Student: What chemical problem does this site on a methyltransferase family protein from Paenibacillus taihuensis pose?

Tutor: It mixes strand backbone that can accept a partner, greasy side chains that favor burial, and charged groups that are costly to strip of water. A binder has to accommodate them together. Every structure here is computed, as is every verdict on binding; nothing is measured.

Student: The target is: MKAMYRNIHRVLKTGGYSVMFDVHPFMRPFSGEAGTLEVVKPYDKTGPIGDVPRYRWRVQDFVNAIVSSGLSLARLEEMYAVDGTFWVDESDDDVKQPSQAELDSYCDWKSNPLAALPQWLAVRSVK

The starting minibinder is: LKPRSSGDNIIIIVIDRVKKGGKYDPKNRILFLNQKLPKEEKRKILEKFVEKVSKGNRKQLRKVLKKEVLGE

This is the structural model for those sequences.
């Protein structure tokens, strides 16, 4: 993470900016099954995870990497999913697809408590 | 049901005023884009980049890029 933002700082001109976009870190502790808040890992277990490995950075990890690189944090935006397809694995042909009514319910926090938290993070950094 | 959150893509768009038009680094999933390009050229480059991302991220990513890069 820090090395990536150091490289971004090196290649940007003064007044240049970058935008990072990812699944919101608040989603990572949960299994991600619609309708449940099943916790499967601590928020601060950032990695390495698995053999690849993968990382699950926190909001603070992005912010601190930006600032330590010499970039300015210009904007951070926490966004909700545009529709219920966020909770659907489109690559699984063996799984019956949710109805439109089920998809709509996934965006209702009273039906799907994960919808009470943001699904996406965008971060703008400026040189 | 397997949720989209199992996918793990950090998508970084570096807006740079150097002479390069657009360059994609697939290893790091970074698009380098020349901010001074005409808007329609930027749109074409961004759409090609969106097509390289997993299908489930494309709708949200288009929305973000329209706002942050194209000013729409």
């Amino acid at each position: 993470m820090k090395a990536m933002y150091r490289n971004i700082h090196r290649v940007l001109k003064t007044g240049g900016y970058s935008v990072m976009f990812d699944v919101h870190p608040f989603m990572r502790p949960f299994s991600g099954e619609a309708g449940t808040l099943e916790v499967v890992k601590p928020y601060d277990k950032t990695g390495p995870i698995g053999d690849v490995p993968r990382y699950r950075w926190r909001v603070q990890d992005f912010v601190n990497a930006i600032v330590s690189s010499g970039l300015s944090l210009a904007r951070l935006e926490e966004m909700y999913a545009v529709d219920g397809t966020f909770w659907v694995d489109e690559s699984d042909d063996d799984v019956k697809q949710p109805s439109q009514a089920e998809l709509d319910s996934y965006c209702d926090w009273k039906s799907n408590p994960l919808a009470a938290l943001p699904q996406w993070l965008a971060v703008r950094s400026v040189k | 049901l397997k949720p989209r959150s199992s996918g793990d893509n950090i998508i970084i768009i570096v807006i740079d005023r150097v002479k390069k038009g657009g360059k994609y680094d697939p290893k790091n999933r970074i698009l380098f884009l020349n901010q001074k390009l005409p808007k329609e050229e930027k749109r074409k480059i961004l759409e090609k980049f969106v097509e390289k991302v997993s299908k489930g991220n494309r709708k949200q990513l288009r929305k973000v890029l329209k706002k942050e890069v194209l000013g729409e």

Substitutions are always in the binder, and each candidate is compared with the working design, the best so far. Take isoleucine 10 to valine with glycine 56 to arginine. Strand residue Ile10 rests against target Met20 and Asp22, while helical Gly56 grazes Glu90 and Trp120. Does the binder attach better?

Tutor: Yes, it is predicted to attach better, and both carry forward. Val10 only brushes the target, but Arg56 lies against target Phe86 and hydrogen-bonds to its backbone. That reach may help, though neither substitution is isolated.

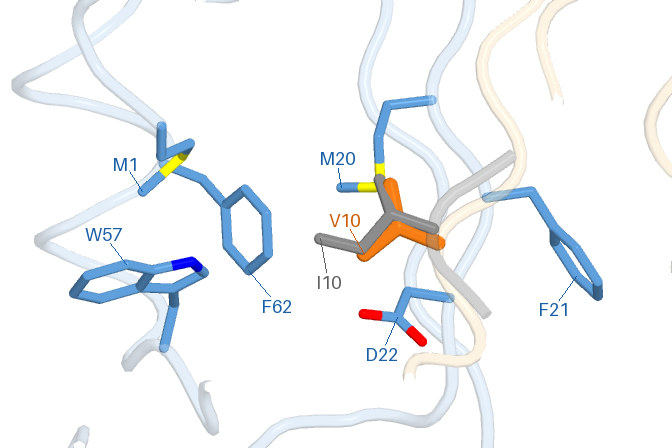
Isoleucine 10 to valine near target Met20, Phe21 and Asp22, with the old side chain gray, the new orange and target residues blue. Only one of the repeated predictions is pictured each time, with dashes for its possible hydrogen bonds; the discussion ignores those that don't recur across predictions.

Student: How does aspartate 8 to glutamine fare with isoleucine 12 to alanine and leucine 61 to methionine? Loop residue Asp8 has no stable partner, strand residue Ile12 skims target Val19, and helical Leu61 meets Phe21.

Tutor: It is predicted to fare worse. Gln8 and Ala12 hardly reach the target, and Met61 keeps target Phe21, but binder Val64 loses target Ala122. Packing may loosen, with no single culprit evident.

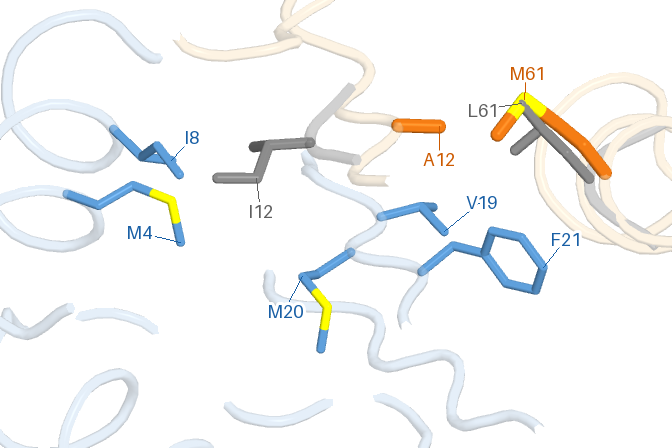
Isoleucine 12 to alanine and leucine 61 to methionine, with target Val19, Met20 and Phe21.

Student: Helical Glu68 touches target Val19 and forms salt bridges with Arg75 and Arg124, close to the like-charged Glu77. Does glutamate 68 to tyrosine compromise binding?

Tutor: No, predicted binding is intact but about the same, so Glu68 stays. Tyr68 hydrogen-bonds to target Arg75 and Glu77, perhaps just offsetting the lost salt bridges.

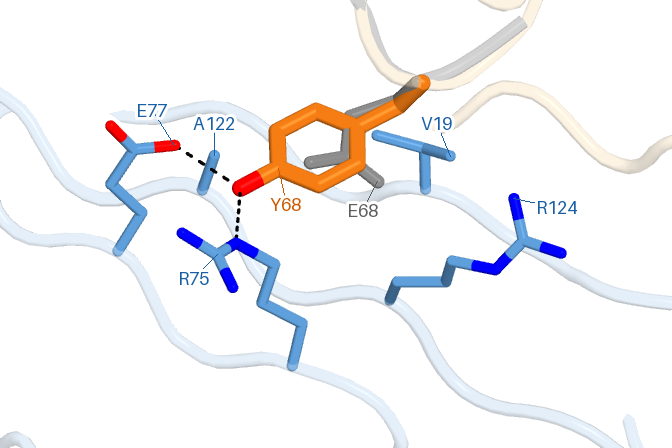
Glutamate 68 to tyrosine, with target Val19, Arg75, Glu77 and Arg124.

Student: Does glutamate 68 to tryptophan, replacing those same salt bridges, improve or spoil binding?

Tutor: It improves predicted binding and is kept. Trp68 spreads across target Val19, Arg75, Glu77, Ala122, Val123 and Arg124. The broad ring plausibly repays the lost bridges by covering more surface than tyrosine.

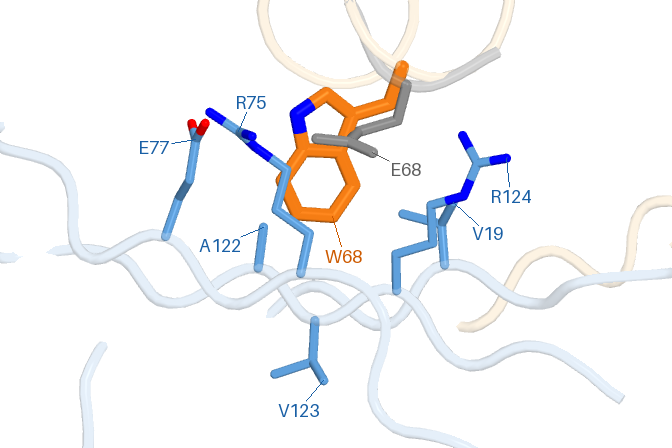
Glutamate 68 to tryptophan, with target Val19, Arg75, Glu77 and Ala122 through Arg124.

Student: Strand residue Ile13 pairs its backbone with target Val19. Is attachment better after isoleucine 13 to tyrosine?

Tutor: No, it is modelled as attaching less well. Tyr13 leans on target Ile8 and Val11, the Val19 pairing passes to binder Ile12, and binder Asp8 loses its salt bridges to target Arg54 and Arg56. The bulky ring may fit poorly beside the target's helix.

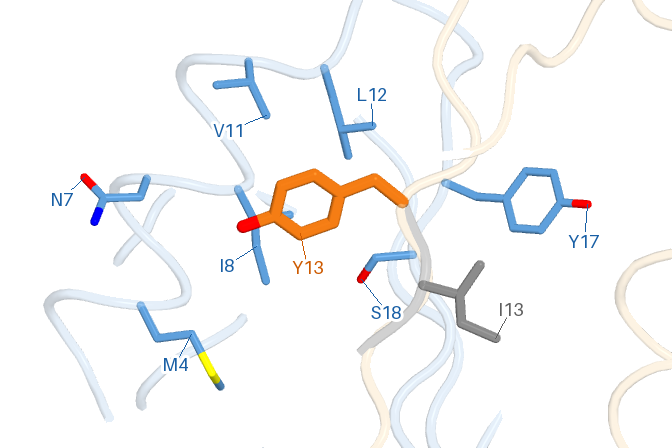
Isoleucine 13 to tyrosine, with target Ile8, Val11 and Ser18.

Student: How does lysine 55 to arginine with leucine 61 to isoleucine fare? In the binder's helix, Lys55 grazes target Glu90 and Leu61 sits on Phe21.

Tutor: Worse, by prediction. Both replacements keep those partners, yet binder Ile11 loses target Phe21 and binder Asp8 loses its bridge to target Arg56. Isoleucine's branching near the backbone may suit a helix less well, but the cause is uncertain.

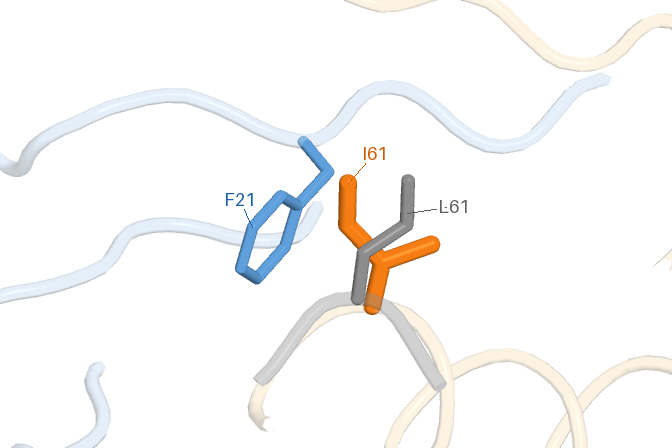
Leucine 61 to isoleucine, with target Phe21.

Student: Helical Asn57 lies against target Phe21 and Trp120. Does asparagine 57 to methionine compromise binding?

Tutor: It doesn't; it strengthens predicted binding and joins the working design. Met57 touches the same rings. A flexible, nonpolar side chain probably suits them better than an amide, which gives up water when buried.

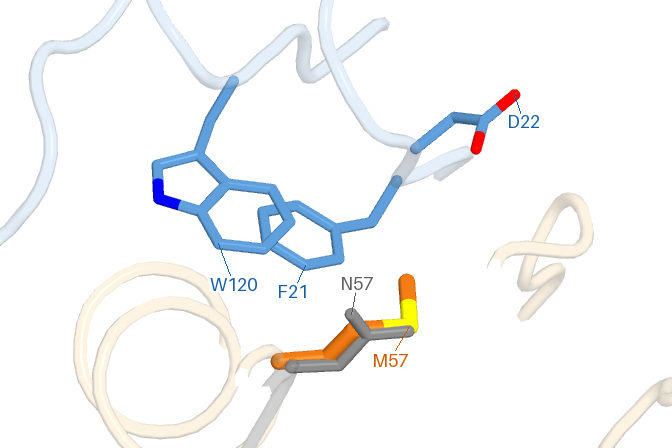
Asparagine 57 to methionine, with target Phe21, Asp22 and Trp120.

Student: Consider glycine 7 to asparagine, glutamine 35 to arginine and glutamine 60 to serine. In the loops, Gly7 has no lasting contact and Gln35 skims target Gly15 and Tyr17. Helical Gln60 covers target Phe21, Met79, Val82 and Trp120. Do they improve or spoil binding?

Tutor: They tend to improve it in the predictions, and all carry forward. Asn7 brushes target Arg54, Arg35 settles on Gly15, and Ser60 stays against Phe21 while hydrogen-bonding to Trp120. A compact polar group may fit well there, but the credit cannot be divided.

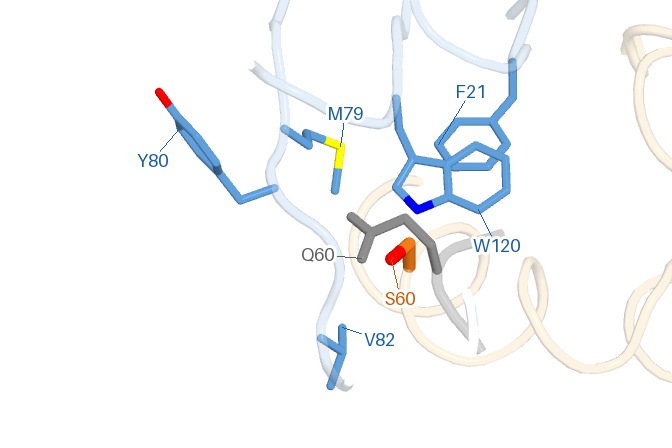
Glutamine 60 to serine, with target Phe21, Met79, Val82 and Trp120.

Student: Binder Val10 now pairs its backbone with target Phe21. Does valine 10 to phenylalanine attach better?

Tutor: No, it is expected to attach less well. Phe10 reaches target Met1, Met4, Met20 and Asp22, but the backbone pairing goes. Added side-chain contact apparently fails to make up for it.

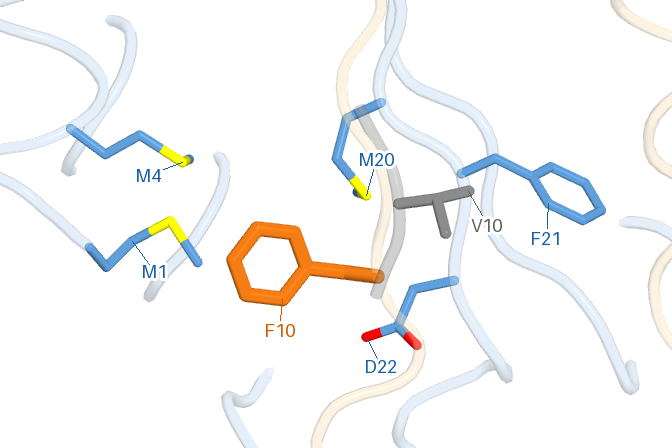
Valine 10 to phenylalanine near target Met4, Met20 and Phe21, with the old binder overlaid on the new pose.

Student: What about arginine 4 to lysine, isoleucine 15 to phenylalanine and arginine 56 to glycine? Loop residue Arg4 sits against the like-charged target Arg54, and strand residue Ile15 against Leu12. Binder Arg56 touches target Trp120 and bonds to Phe86's backbone.

Tutor: That candidate fares far worse computationally, and the binder shifts. Lys4 meets target Glu33, Phe15 meets Val11 and Leu12, and Gly56 gives up Phe86. Binder Met57 also leaves target Phe21. Losing the arginine at 56 may unseat the helix, though the other substitutions could contribute.

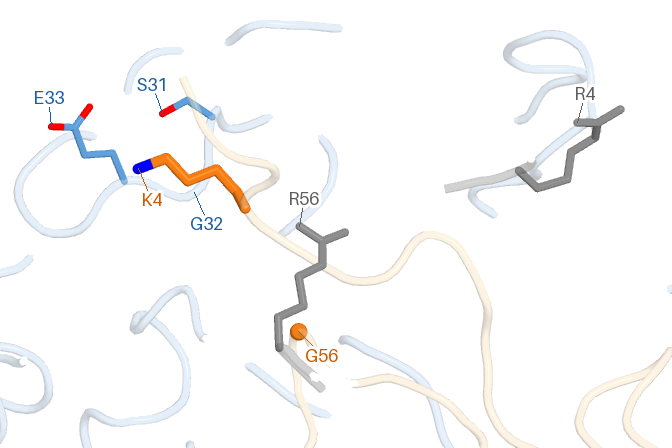
Arginine 56 to glycine and arginine 4 to lysine, with target Ser31, Gly32 and Glu33 and the old binder overlaid on the new pose.

Student: Strand residue Ile11 nestles against target Met4 and Met20. Does isoleucine 11 to glutamine compromise binding?

Tutor: No, computed binding is about level, and Ile11 stays. Gln11 touches target Ile8 and Met20 and hydrogen-bonds to Ser18, which may compensate for burying a polar group.

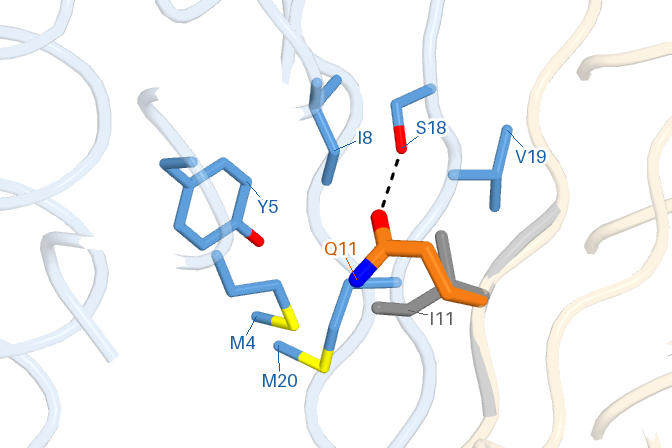
Isoleucine 11 to glutamine, with target Met4, Ile8, Ser18 and Met20.

Student: Does isoleucine 11 to lysine, at that same methionine patch, improve or spoil things?

Tutor: It tends to spoil predicted binding. Lys11 only skims target Val19, Met20 and Phe21. Unlike glutamine, it finds no hydrogen bond, and its charge probably resists these greasy surroundings.

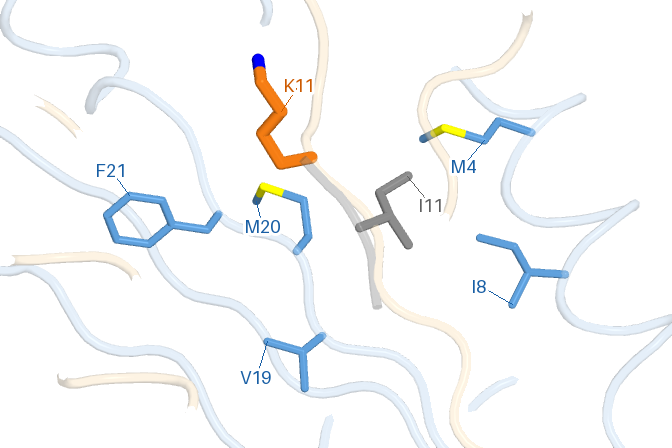
Isoleucine 11 to lysine, with target Met4, Val19, Met20 and Phe21.

Student: Take arginine 4 to tyrosine, isoleucine 13 to asparagine and lysine 59 to glutamate. Arg4 adjoins target Arg54, Ile13 lightly touches Ser18 and its surroundings, and helical Lys59 rests on Val82 while bridging to Asp83. Is attachment better?

Tutor: No, the prediction is about as before, so none is kept. Tyr4 meets target Phe86 and Asn13 hydrogen-bonds to Ser18, while Glu59 keeps Val82 but loses the salt bridge. Gains and losses may cancel.

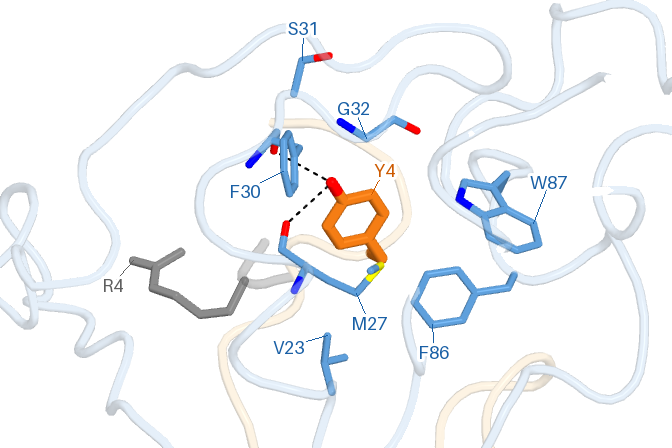
Arginine 4 to tyrosine near target Phe86 and Trp87, with the old binder overlaid on the new pose.

Student: Binder Trp68 covers the patch around target Val19, Glu77 and Arg124. How does tryptophan 68 to glutamine fare?

Tutor: About equally in the predictions, and Trp68 stays. Gln68 gives up the packing, keeps backbone hydrogen bonds to target Tyr17 and Arg124, and bonds to Glu77. So a large ring seems dispensable. The contacts don't fully explain why glutamine matches tryptophan here when tyrosine only matches glutamate earlier.

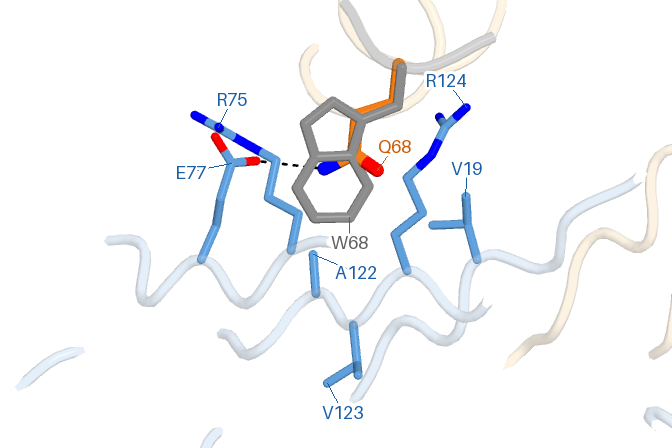
Tryptophan 68 to glutamine, with target Val19, Arg75, Glu77 and Arg124.

Student: Do isoleucine 11 to valine, leucine 61 to glutamate and valine 69 to arginine compromise binding? Ile11 contacts target Met4 and Met20, Leu61 contacts Phe21, and helical Val69 grazes Tyr17 and Val19.

Tutor: Yes, predicted binding is severely compromised, and the binder moves. Val11 merely brushes target Val19, Glu61 trades Phe21 for Trp120, and Arg69 finds no stable partner. Binder Arg56 loses target Phe86. A charge facing the aromatic patch is a plausible cause, though it is not isolated.

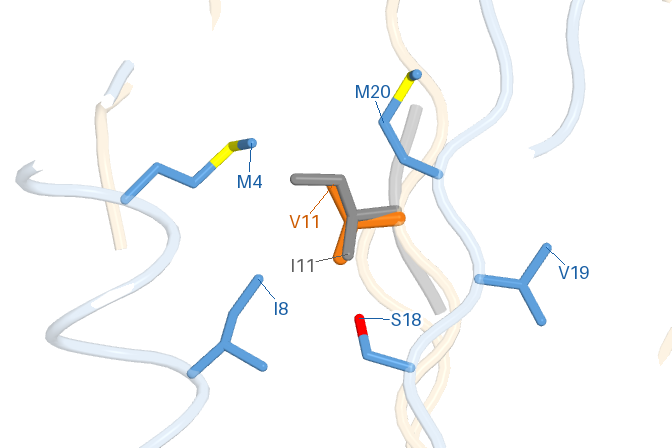
Isoleucine 11 to valine, with target Met4, Val19 and Met20.

Student: In the binder's loops, Asp8 now just grazes target Asp22, and Ser54 grazes Glu90. Does aspartate 8 to glutamate with serine 54 to isoleucine improve or spoil binding?

Tutor: It tends to spoil modelled binding. Glu8 has no lasting contact and Ile54 still only skims target Glu90. These contacts don't explain the decline.

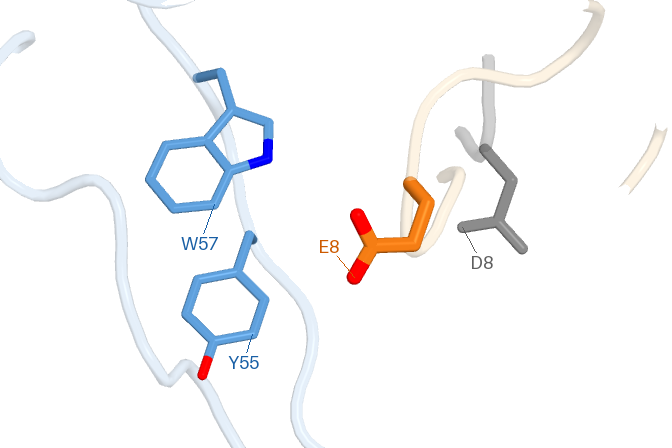
Aspartate 8 to glutamate near target Tyr55 and Trp57, with the old binder overlaid on the new pose.

Student: Which design is best overall?

Tutor: The one carrying Asn7, Val10, Arg35, Arg56, Met57, Ser60 and Trp68. It is predicted to bind far better than the start, with a confidently modelled interface.

Its sequence is: LKPRSSNDNVIIIVIDRVKKGGKYDPKNRILFLNRKLPKEEKRKILEKFVEKVSKRMRKSLRKVLKKWVLGE

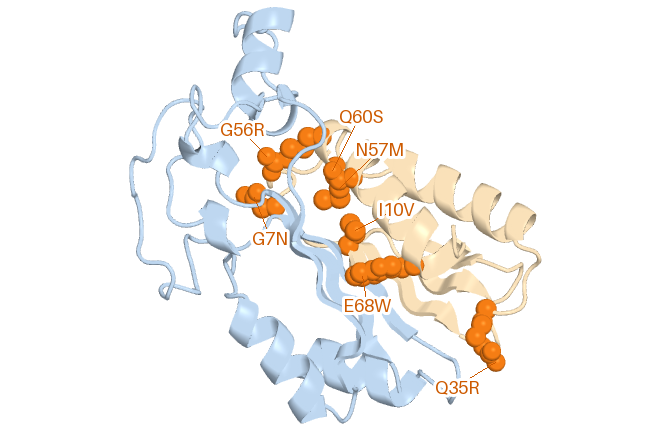
The whole final complex, with the target pale blue, the binder pale orange and side chains that differ from the start as orange spheres.

Student: What does this target want from a binder?

Tutor: The predictions favor a strand and a helix working together. Binder Val10, Ile12 and Val14 pair their backbones with target Phe21, Val19 and Tyr17. Position 11 takes isoleucine or a hydrogen-bonding glutamine.

Along the helix, they favor nonpolar Met57, Leu61 and Val64 around target Phe21, with small Ser60 bonding to Trp120 and Arg56 reaching Phe86, although only the methionine's benefit is isolated. Position 68 takes a broad tryptophan or a neutral glutamine. Binder Lys59 and Lys67 add salt bridges to target Asp83 and Glu77.

The predictions disfavor phenylalanine at 10, tyrosine at 13 and lysine at 11. Less certainly, since the evidence comes from combined substitutions, they argue against glycine at 56 and against replacing Leu61, especially with a charged residue.